# Minibinder variants against an AsnC family transcriptional regulator

The target is an AsnC family transcriptional regulator from *Nocardiopsis ansamitocini*.

Target sequence: MDSADLEILRILQNDARITNRDLAASVGLAPSTCLDRVARLRESGVITGNRLRVNPSALGRPIQAFLSLRVHHSHTMLRSTAEHIRALPETRALYHLAGVDDFLVLVAAADVADLQRLVVDEFTTRPEVTQVQTMLVFEEWEGGPLLPPQEHREAD

Starting binder sequence: PSPEEREEIAEQLVEEMEKLLEELARAKENGDDEKAEELKEELEELMAMLNELYDAEIERRRRRQQ

This is the structural model for those sequences.
């Protein structure tokens, strides 16, 4: 990945709706070359898609929390548990983790009462769930554009 | 405490946490960093108590399922 590819990635991660013309101009490429570079980044799986970001507070879900869950494992129980959690309207992200806790779930709720209802109704009452720990998110900061390590970058 | 008492405690914790979150929002708007940190610490204590109630409910469910 050369410096042009890196700059394409940087710009697209900040503005996915930029026109190809403006992107090409910014990185110093002909428009057709820029299109081919972006297409290659998509085909190779470096760019996996575009997703609209939303403000949970503006959607009436200002309370964010992580839920750490320990779940009885069987091969079939793991997949069905993940599918259930992913289907909840409050779920923003789901991670299957190494270690003592099986899942880490980021949720967005309307208020603390809604969060408590969610934990009780969907987790503490389920026979496969053996532990739940809830941690409020006080602050969230996004990182900048994700780029390869310096030593993986090609010389121009 | 009984299951009914735990539920009452949980409701009280939830209500207090709601009040503290409103105070935290105001402290952030006012730039009162010291007050904001105090409120975050209080919220952490209340959440820890709520997590203890979750542990108790899971243990109660496990016993009833035997």
């Amino acid at each position: 990945m050369d410096s042009a590819d890196l700059e394409i990635l940087r710009i697209l991660q900040n503005d996915a709706r930029i026109t190809n013309r403006d992107l090409a101009a910014s990185v110093g490429l002909a428009p057709s070359t820029c299109l081919d570079r972006v297409a290659r980044l998509r085909e190779s799986g470096v760019i996996t898609g575009n997703r609209l970001r939303v403000n949970p507070s503006a959607l009436g879900r200002p309370i964010q929390a992580f839920l750490s869950l320990r779940v009885h494992h069987s091969h079939t129980m793991l997949r069905s548990t993940a599918e259930h959690i992913r289907a909840l309207p409050e779920t923003r992200a789901l991670y299957h983790l190494a270690g003592v806790d099986d899942f880490l779930v980021l949720v967005a709720a309307a208020d603390v009462a809604d969060l408590q209802r969610l934990v009780v109704d969907e987790f503490t009452t389920r026979p496969e769930v053996t532990q739940v720990q809830t941690m409020l998110v006080f602050e969230e900061w996004e990182g900048g554009p994700l780029l390869p390590p310096q030593e993986h970058r090609e010389a121009d | 405490p009984s299951p009914e008492e735990r539920e009452e405690i949980a409701e009280q914790l939830v209500e207090e946490m709601e009040k503290l979150l409103e105070e935290l929002a105001r402290a952030k708007e006012n730039g009162d960093d010291e007050k904001a940190e105090e409120l975050k610490e209080e919220l952490e204590e209340l959440m820890a108590m709520l997590n203890e109630l979750y542990d108790a409910e899971i243990e109660r469910r496990r016993r009833r399922q035997q």

Every structure and effect reported here comes from computational prediction, not from measurement.

## 1. N51F

Binder Asn51, in helix 2, packs against target strand residues Gln133 and Thr134 and hydrogen-bonds to the Thr134 backbone. The predicted effect of N51F on binding is strongly negative. Phe51 touches the target's Val119 and Thr134 but cannot make that bond, and binder Ile58 loses contact with Thr130 and Gln131. The ring probably disturbs how the helix lies along the strand, and the starting design remains the incumbent.

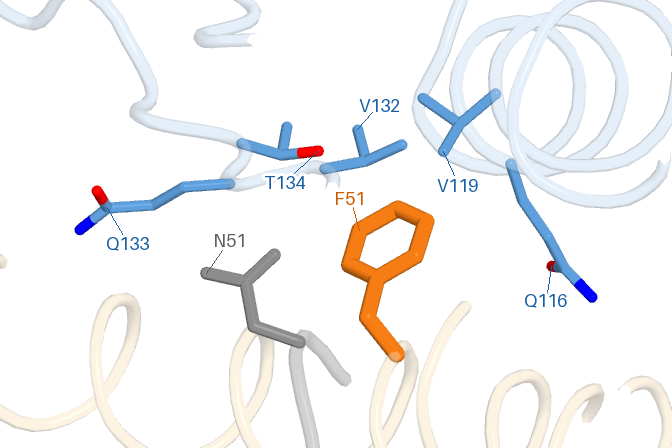
N51F near target Val119, Gln133 and Thr134, with the old side chain in gray, the new one in orange and target residues in blue. Only one of the repeated predictions is pictured each time, with dashes for its possible hydrogen bonds; the discussion ignores those that don't recur across predictions.

## 2. N51E

This variant puts a longer, acidic side chain in the same spot beside target Gln133 and Thr134. In comparison to the incumbent, the binder carrying N51E shows a large loss of predicted affinity. Glu51 keeps the packing and the backbone hydrogen bond, so the contacts do not explain the drop. Extra length or a partly buried charge may be responsible.

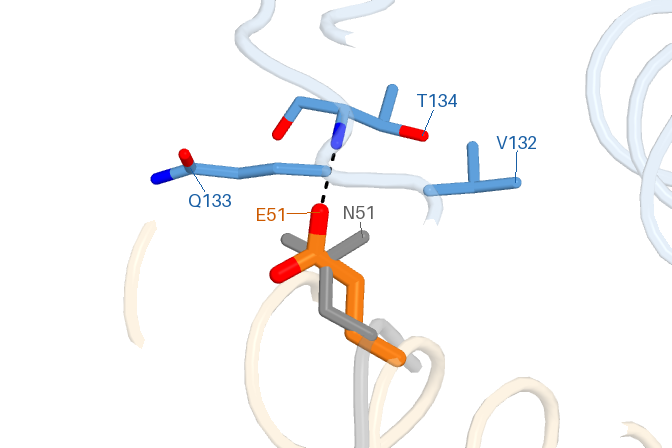
N51E beside target Val132, Gln133 and Thr134.

## 3. K40R

Binder Lys40, in helix 2, rests against Phe138 and forms a salt bridge with Glu139, both in a target loop. In the model, the K40R variant seems to bind about as strongly as the incumbent, which stays. Arg40 keeps the Phe138 contact but not the salt bridge, suggesting that the ion pair adds little. Elsewhere, binder Tyr54 gains a hydrogen bond to target Gln116 and loses contact with Val120.

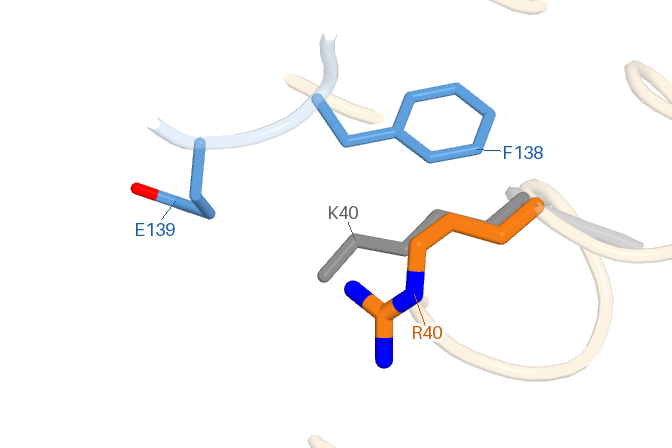
K40R with target Phe138 and Glu139.

## 4. N51Q

N51Q keeps the amide with which binder Asn51 meets target Gln133 and Thr134, but adds one methylene. This binder is predicted to bind more weakly than the incumbent and is set aside. Gln51 hydrogen-bonds to the backbone of target Val132 and Thr134, but no longer packs against Thr134, and binder Tyr54 loses Val120. A neutral amide appears to be the mildest substitute so far, yet still too long.

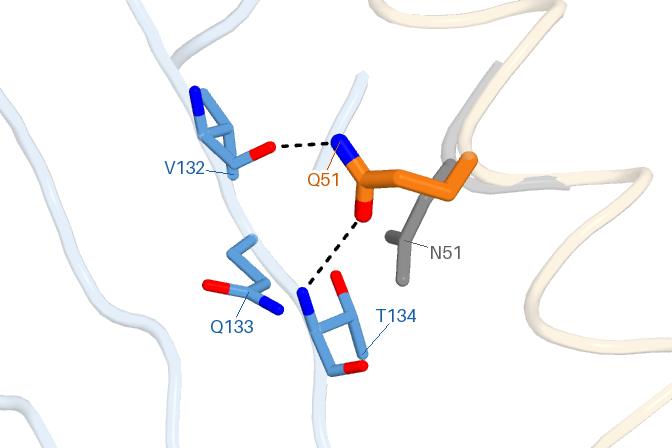
N51Q with target Val132, Gln133 and Thr134.

## 5. M47H

Binder Met47, in helix 2, lies against target strand residues Thr134 and Leu136. With M47H, affinity for the target is expected to decrease, so the incumbent stands. His47 hydrogen-bonds to Thr134, including its backbone, and touches Met135 and Leu136. Binder Ile58 gains target Val132, while Asn51 stops packing against Thr134. Despite the added bonds, a rigid polar ring probably suits this partly hydrophobic patch less well than flexible methionine.

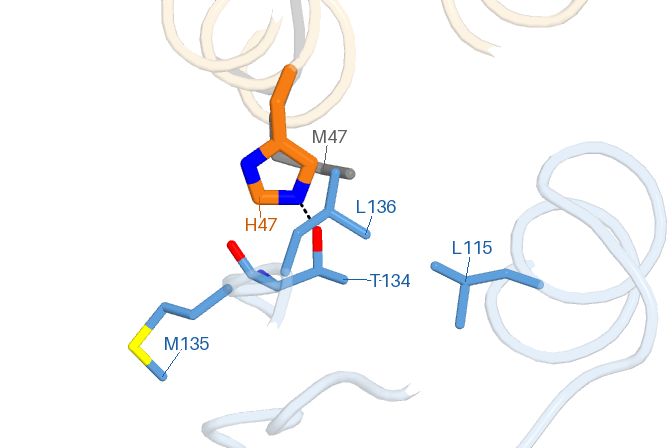
M47H with target Thr134, Met135 and Leu136.

## 6. D55N

Binder Asp55, in helix 2, only grazes target strand residues Gln131 and Val132. The computed effect of D55N on binding is positive, and this variant becomes the incumbent. Asn55 packs against Gln131 and hydrogen-bonds to the Val132 backbone. Binder Ile58 also gains contact with target Val129 and Val132, and Met17 with Leu136. Unlike a carboxylate, an amide can donate a hydrogen bond and carries no charge to bury, which likely helps the helix settle against the strand.

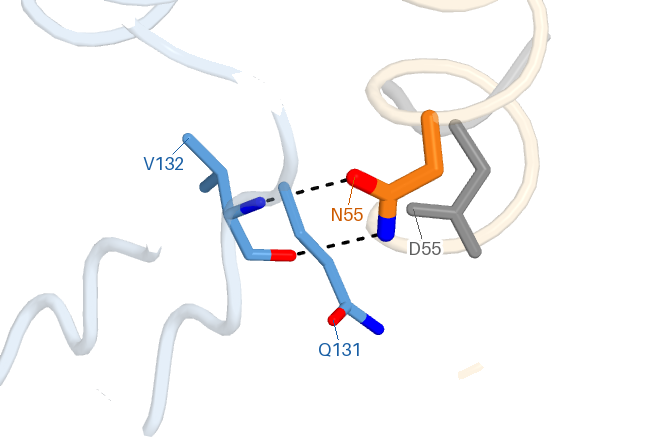
D55N beside target Gln131 and Val132.

## 7. Y54N

Binder Tyr54, in helix 2, spans the target's helical residues Gln116, Val119, Val120 and Thr124. In comparison to the incumbent, the binder carrying Y54N shows a gain in predicted affinity, and it takes over, carrying both D55N and Y54N. Asn54 trades the ring's packing for a hydrogen bond to Gln116. Binder Glu18 now touches target Asp111, and Asn51 loses a hydrogen bond to Thr134 while keeping the one to its backbone. The contacts do not readily explain the gain, though a smaller residue may let the helix seat better.

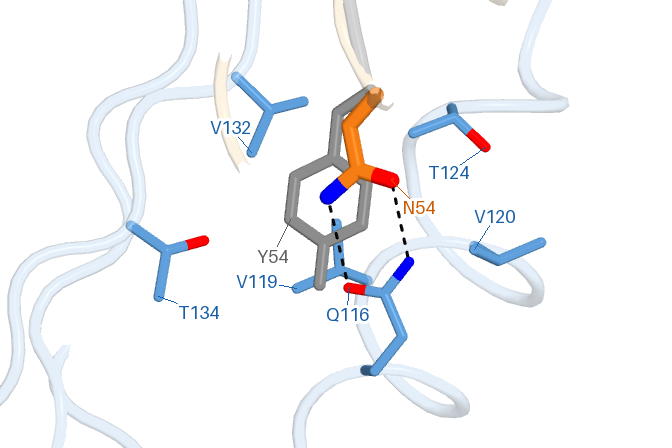
Y54N with target Gln116, Val119, Val120 and Thr124.

## 8. R62K

Binder Arg62, near the end of helix 2, leans on target Thr130. The R62K variant appears in the model to bind about as strongly as the incumbent and is not adopted. Lys62 keeps that contact and adds a hydrogen bond to the backbone of target Pro127. Meanwhile, binder Ile58 loses Val129 and Val132, and Glu18 loses its packing against Asp111. These gains and losses may cancel.

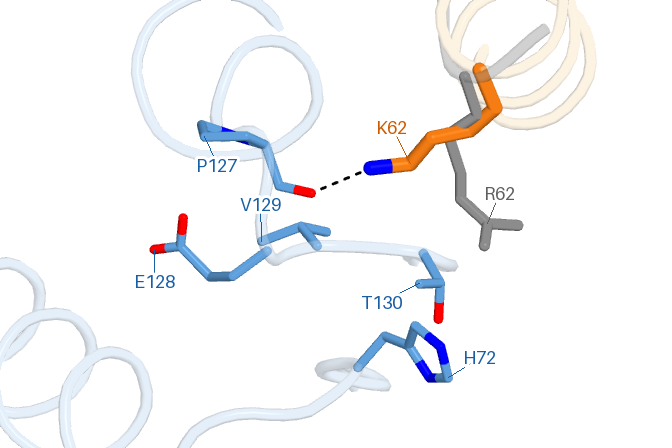
R62K with target Pro127, Val129 and Thr130.

## 9. A10E

Binder Ala10, in helix 1, hardly reaches target Gln116. With A10E in place, the binder is predicted to bind as strongly as the incumbent, which stays. Glu10 packs against Gln116 and hydrogen-bonds to it, and binder Arg61 gains a bond to the backbone of target Pro127. Such polar contacts may do little more than replace bonds to water.

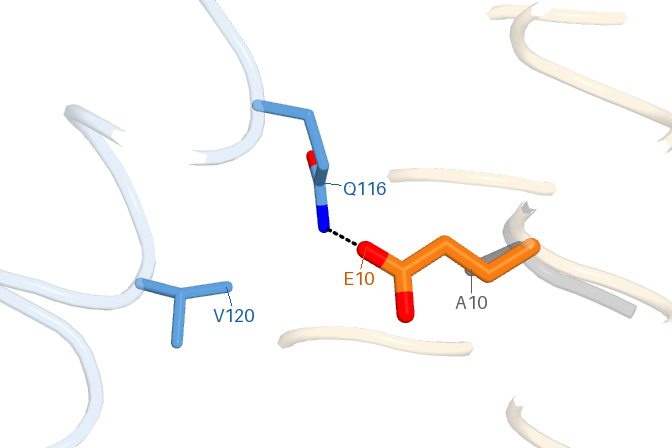
A10E near target Gln116 and Val120.

## 10. E18F

Binder Glu18, in helix 1, hydrogen-bonds to the backbone of Val112 and Ala113 at the start of a target helix. It also packs against Val112 and the like-charged Asp111. If E18F is made, predicted affinity decreases, so the incumbent holds. Phe18 finds no stable contact with the target, and binder Met17 loses Leu136. The likely cost is the loss of a hydrogen-bond acceptor to cap the target helix.

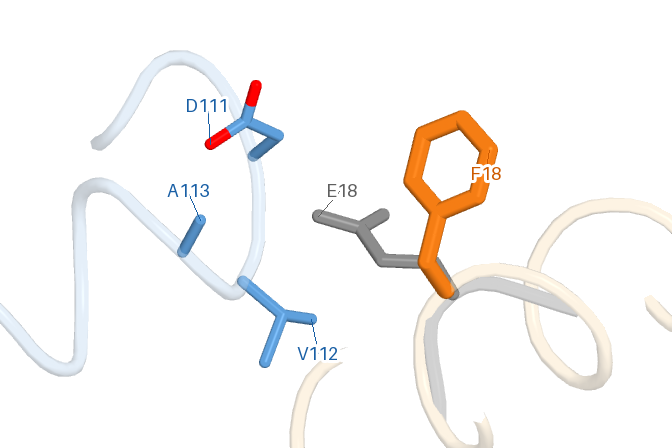
E18F with target Asp111, Val112 and Ala113.

## 11. L50H

Binder Leu50, in helix 2, sits against target Gln116. The modelled effect of L50H on binding is negative, and the change is dropped. His50 keeps the contact and adds a hydrogen bond to Gln116, while binder Arg61 gains target Thr125 and Met17 loses Leu136. As at position 47, a new bond apparently fails to make up for replacing a nonpolar side chain with a polar ring.

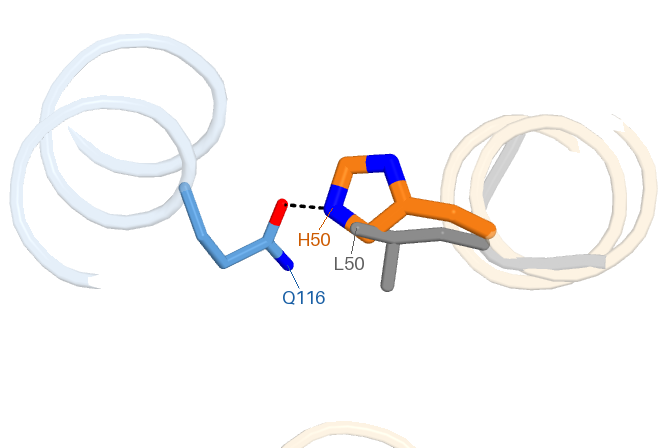
L50H beside target Gln116.

## 12. E18Q

E18Q gives a neutral amide to the binder residue that caps target Val112 and Ala113 next to Asp111. Compared with the incumbent, this variant shows essentially no change in predicted affinity and is not kept. Gln18 retains the packing and backbone bond with Val112 but loses Ala113 and Asp111, and binder Met17 loses Leu136. Relief from charge repulsion may offset the weaker cap. Read with E18F, this suggests that accepting a hydrogen bond matters more here than charge.

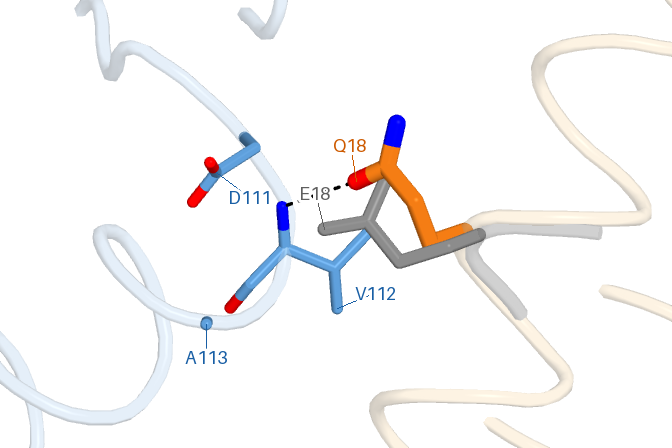
E18Q with target Asp111, Val112 and Ala113.

## 13. N51Y

Binder Asn51 still packs against target Gln133 and Thr134 and bonds to the Thr134 backbone. In the prediction, the N51Y variant seems to bind far less strongly than the incumbent and is discarded. Tyr51 leaves Thr134 to lie along Gln131, Val132 and Gln133, hydrogen-bonding to Gln131. Binder Met17 and Glu18 lose packing against target Leu136 and Asp111, while Arg61 gains Thr125. Every replacement tried here is larger than asparagine and fares worse, which points to a tight fit.

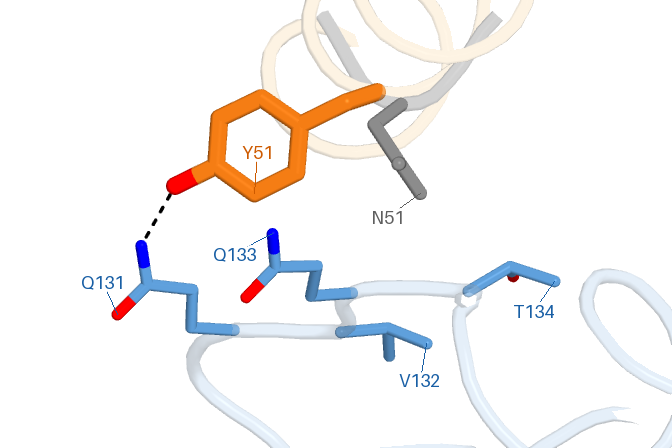
N51Y along target Gln131, Val132, Gln133 and Thr134.

## 14. K40E

K40E reverses the charge of binder Lys40, which touches target Phe138 and pairs with Glu139. This binder is computed to bind about as strongly as the incumbent, which remains. Glu40 loses the salt bridge but still packs against Phe138. Since lysine, arginine and glutamate all serve, the aliphatic stem probably matters more than the charge at its tip.

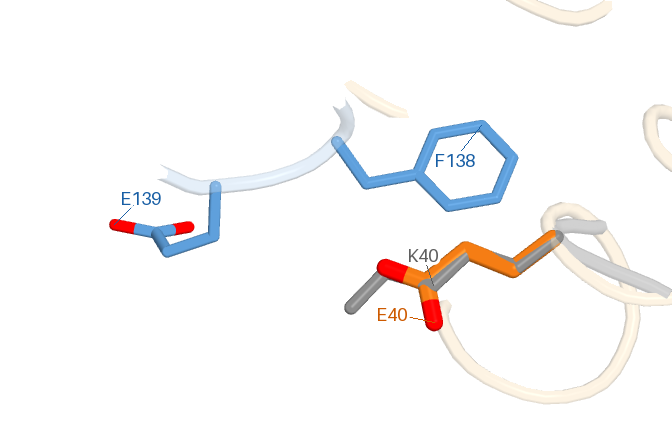
K40E with target Phe138 and Glu139.

## 15. I58V

Binder Ile58, in helix 2, contacts target Thr124 and the stretch from Val129 to Val132. With I58V, predicted affinity stays put, and so does the incumbent. Val58 touches only Thr124 and Thr130, and binder Glu18 no longer packs against target Asp111. A smaller branched hydrophobic residue appears sufficient, so the additional contacts of isoleucine may be marginal.

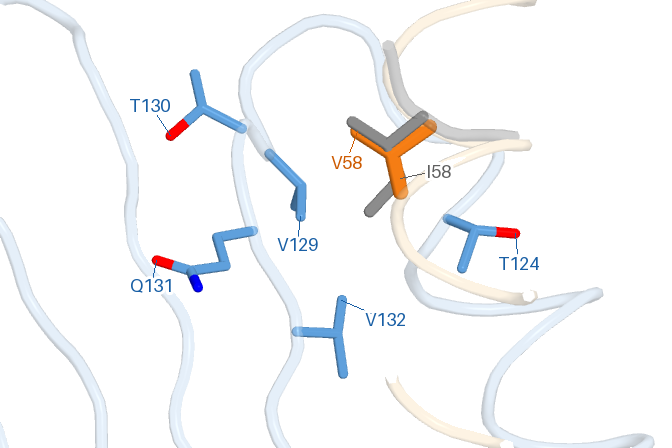
I58V with target Thr124 and Val129 through Val132.

## 16. K28V

Binder Lys28, in helix 1, hydrogen-bonds to the backbone of target Phe138 and forms a salt bridge with Glu139. The predicted effect of K28V on binding is neutral, and the change is not carried forward. Val28 makes no lasting contact with the target, and binder Glu18 stops packing against Asp111. As with Lys40, pairing with Glu139 seems dispensable, perhaps because this loop is exposed to water.

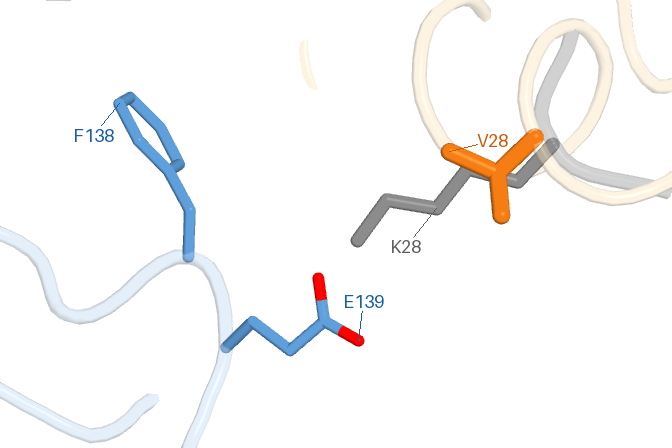
K28V near target Phe138 and Glu139.

## What this target wants from a binder

The best design overall is variant 7, which carries Y54N and D55N. It has a confidently modelled interface and is predicted to bind more strongly than the starting design.

Final binder sequence: PSPEEREEIAEQLVEEMEKLLEELARAKENGDDEKAEELKEELEELMAMLNELNNAEIERRRRRQQ

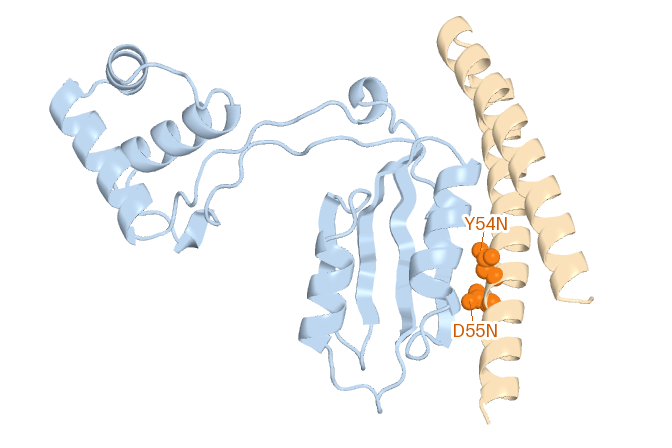
The final complex, with the target in pale blue, the binder in pale orange and the side chains that differ from the start as orange spheres.

The predictions favor short, neutral amides in the middle of binder helix 2. Asn51 and Asn55 bond to the target's strand backbone at Thr134 and Val132, and Asn54 bonds to Gln116. Position 51 is the most sensitive of those tested, with aromatic, acidic and longer amide replacements all lowering predicted affinity.

Around these, the predictions favor nonpolar residues: methionine over histidine at binder position 47, leucine over histidine at 50, and either isoleucine or valine at 58. Binder position 18 appears to need an acceptor such as glutamate or glutamine for the backbone at the start of the target's Val112 helix, and phenylalanine is best avoided there.

Binder Val14 and Met17 against target Val112, Leu24, Leu43 and Glu44 against Phe138, and Arg61 along the backbone near Thr124 also line the interface, but none is varied here. Positions 10, 28, 40 and 62 tolerate the changes tried, and either salt bridge to target Glu139 can be given up on its own. Extra hydrogen bonds alone do not reliably improve predicted binding, especially when they come with more bulk or replace nonpolar packing by a polar ring.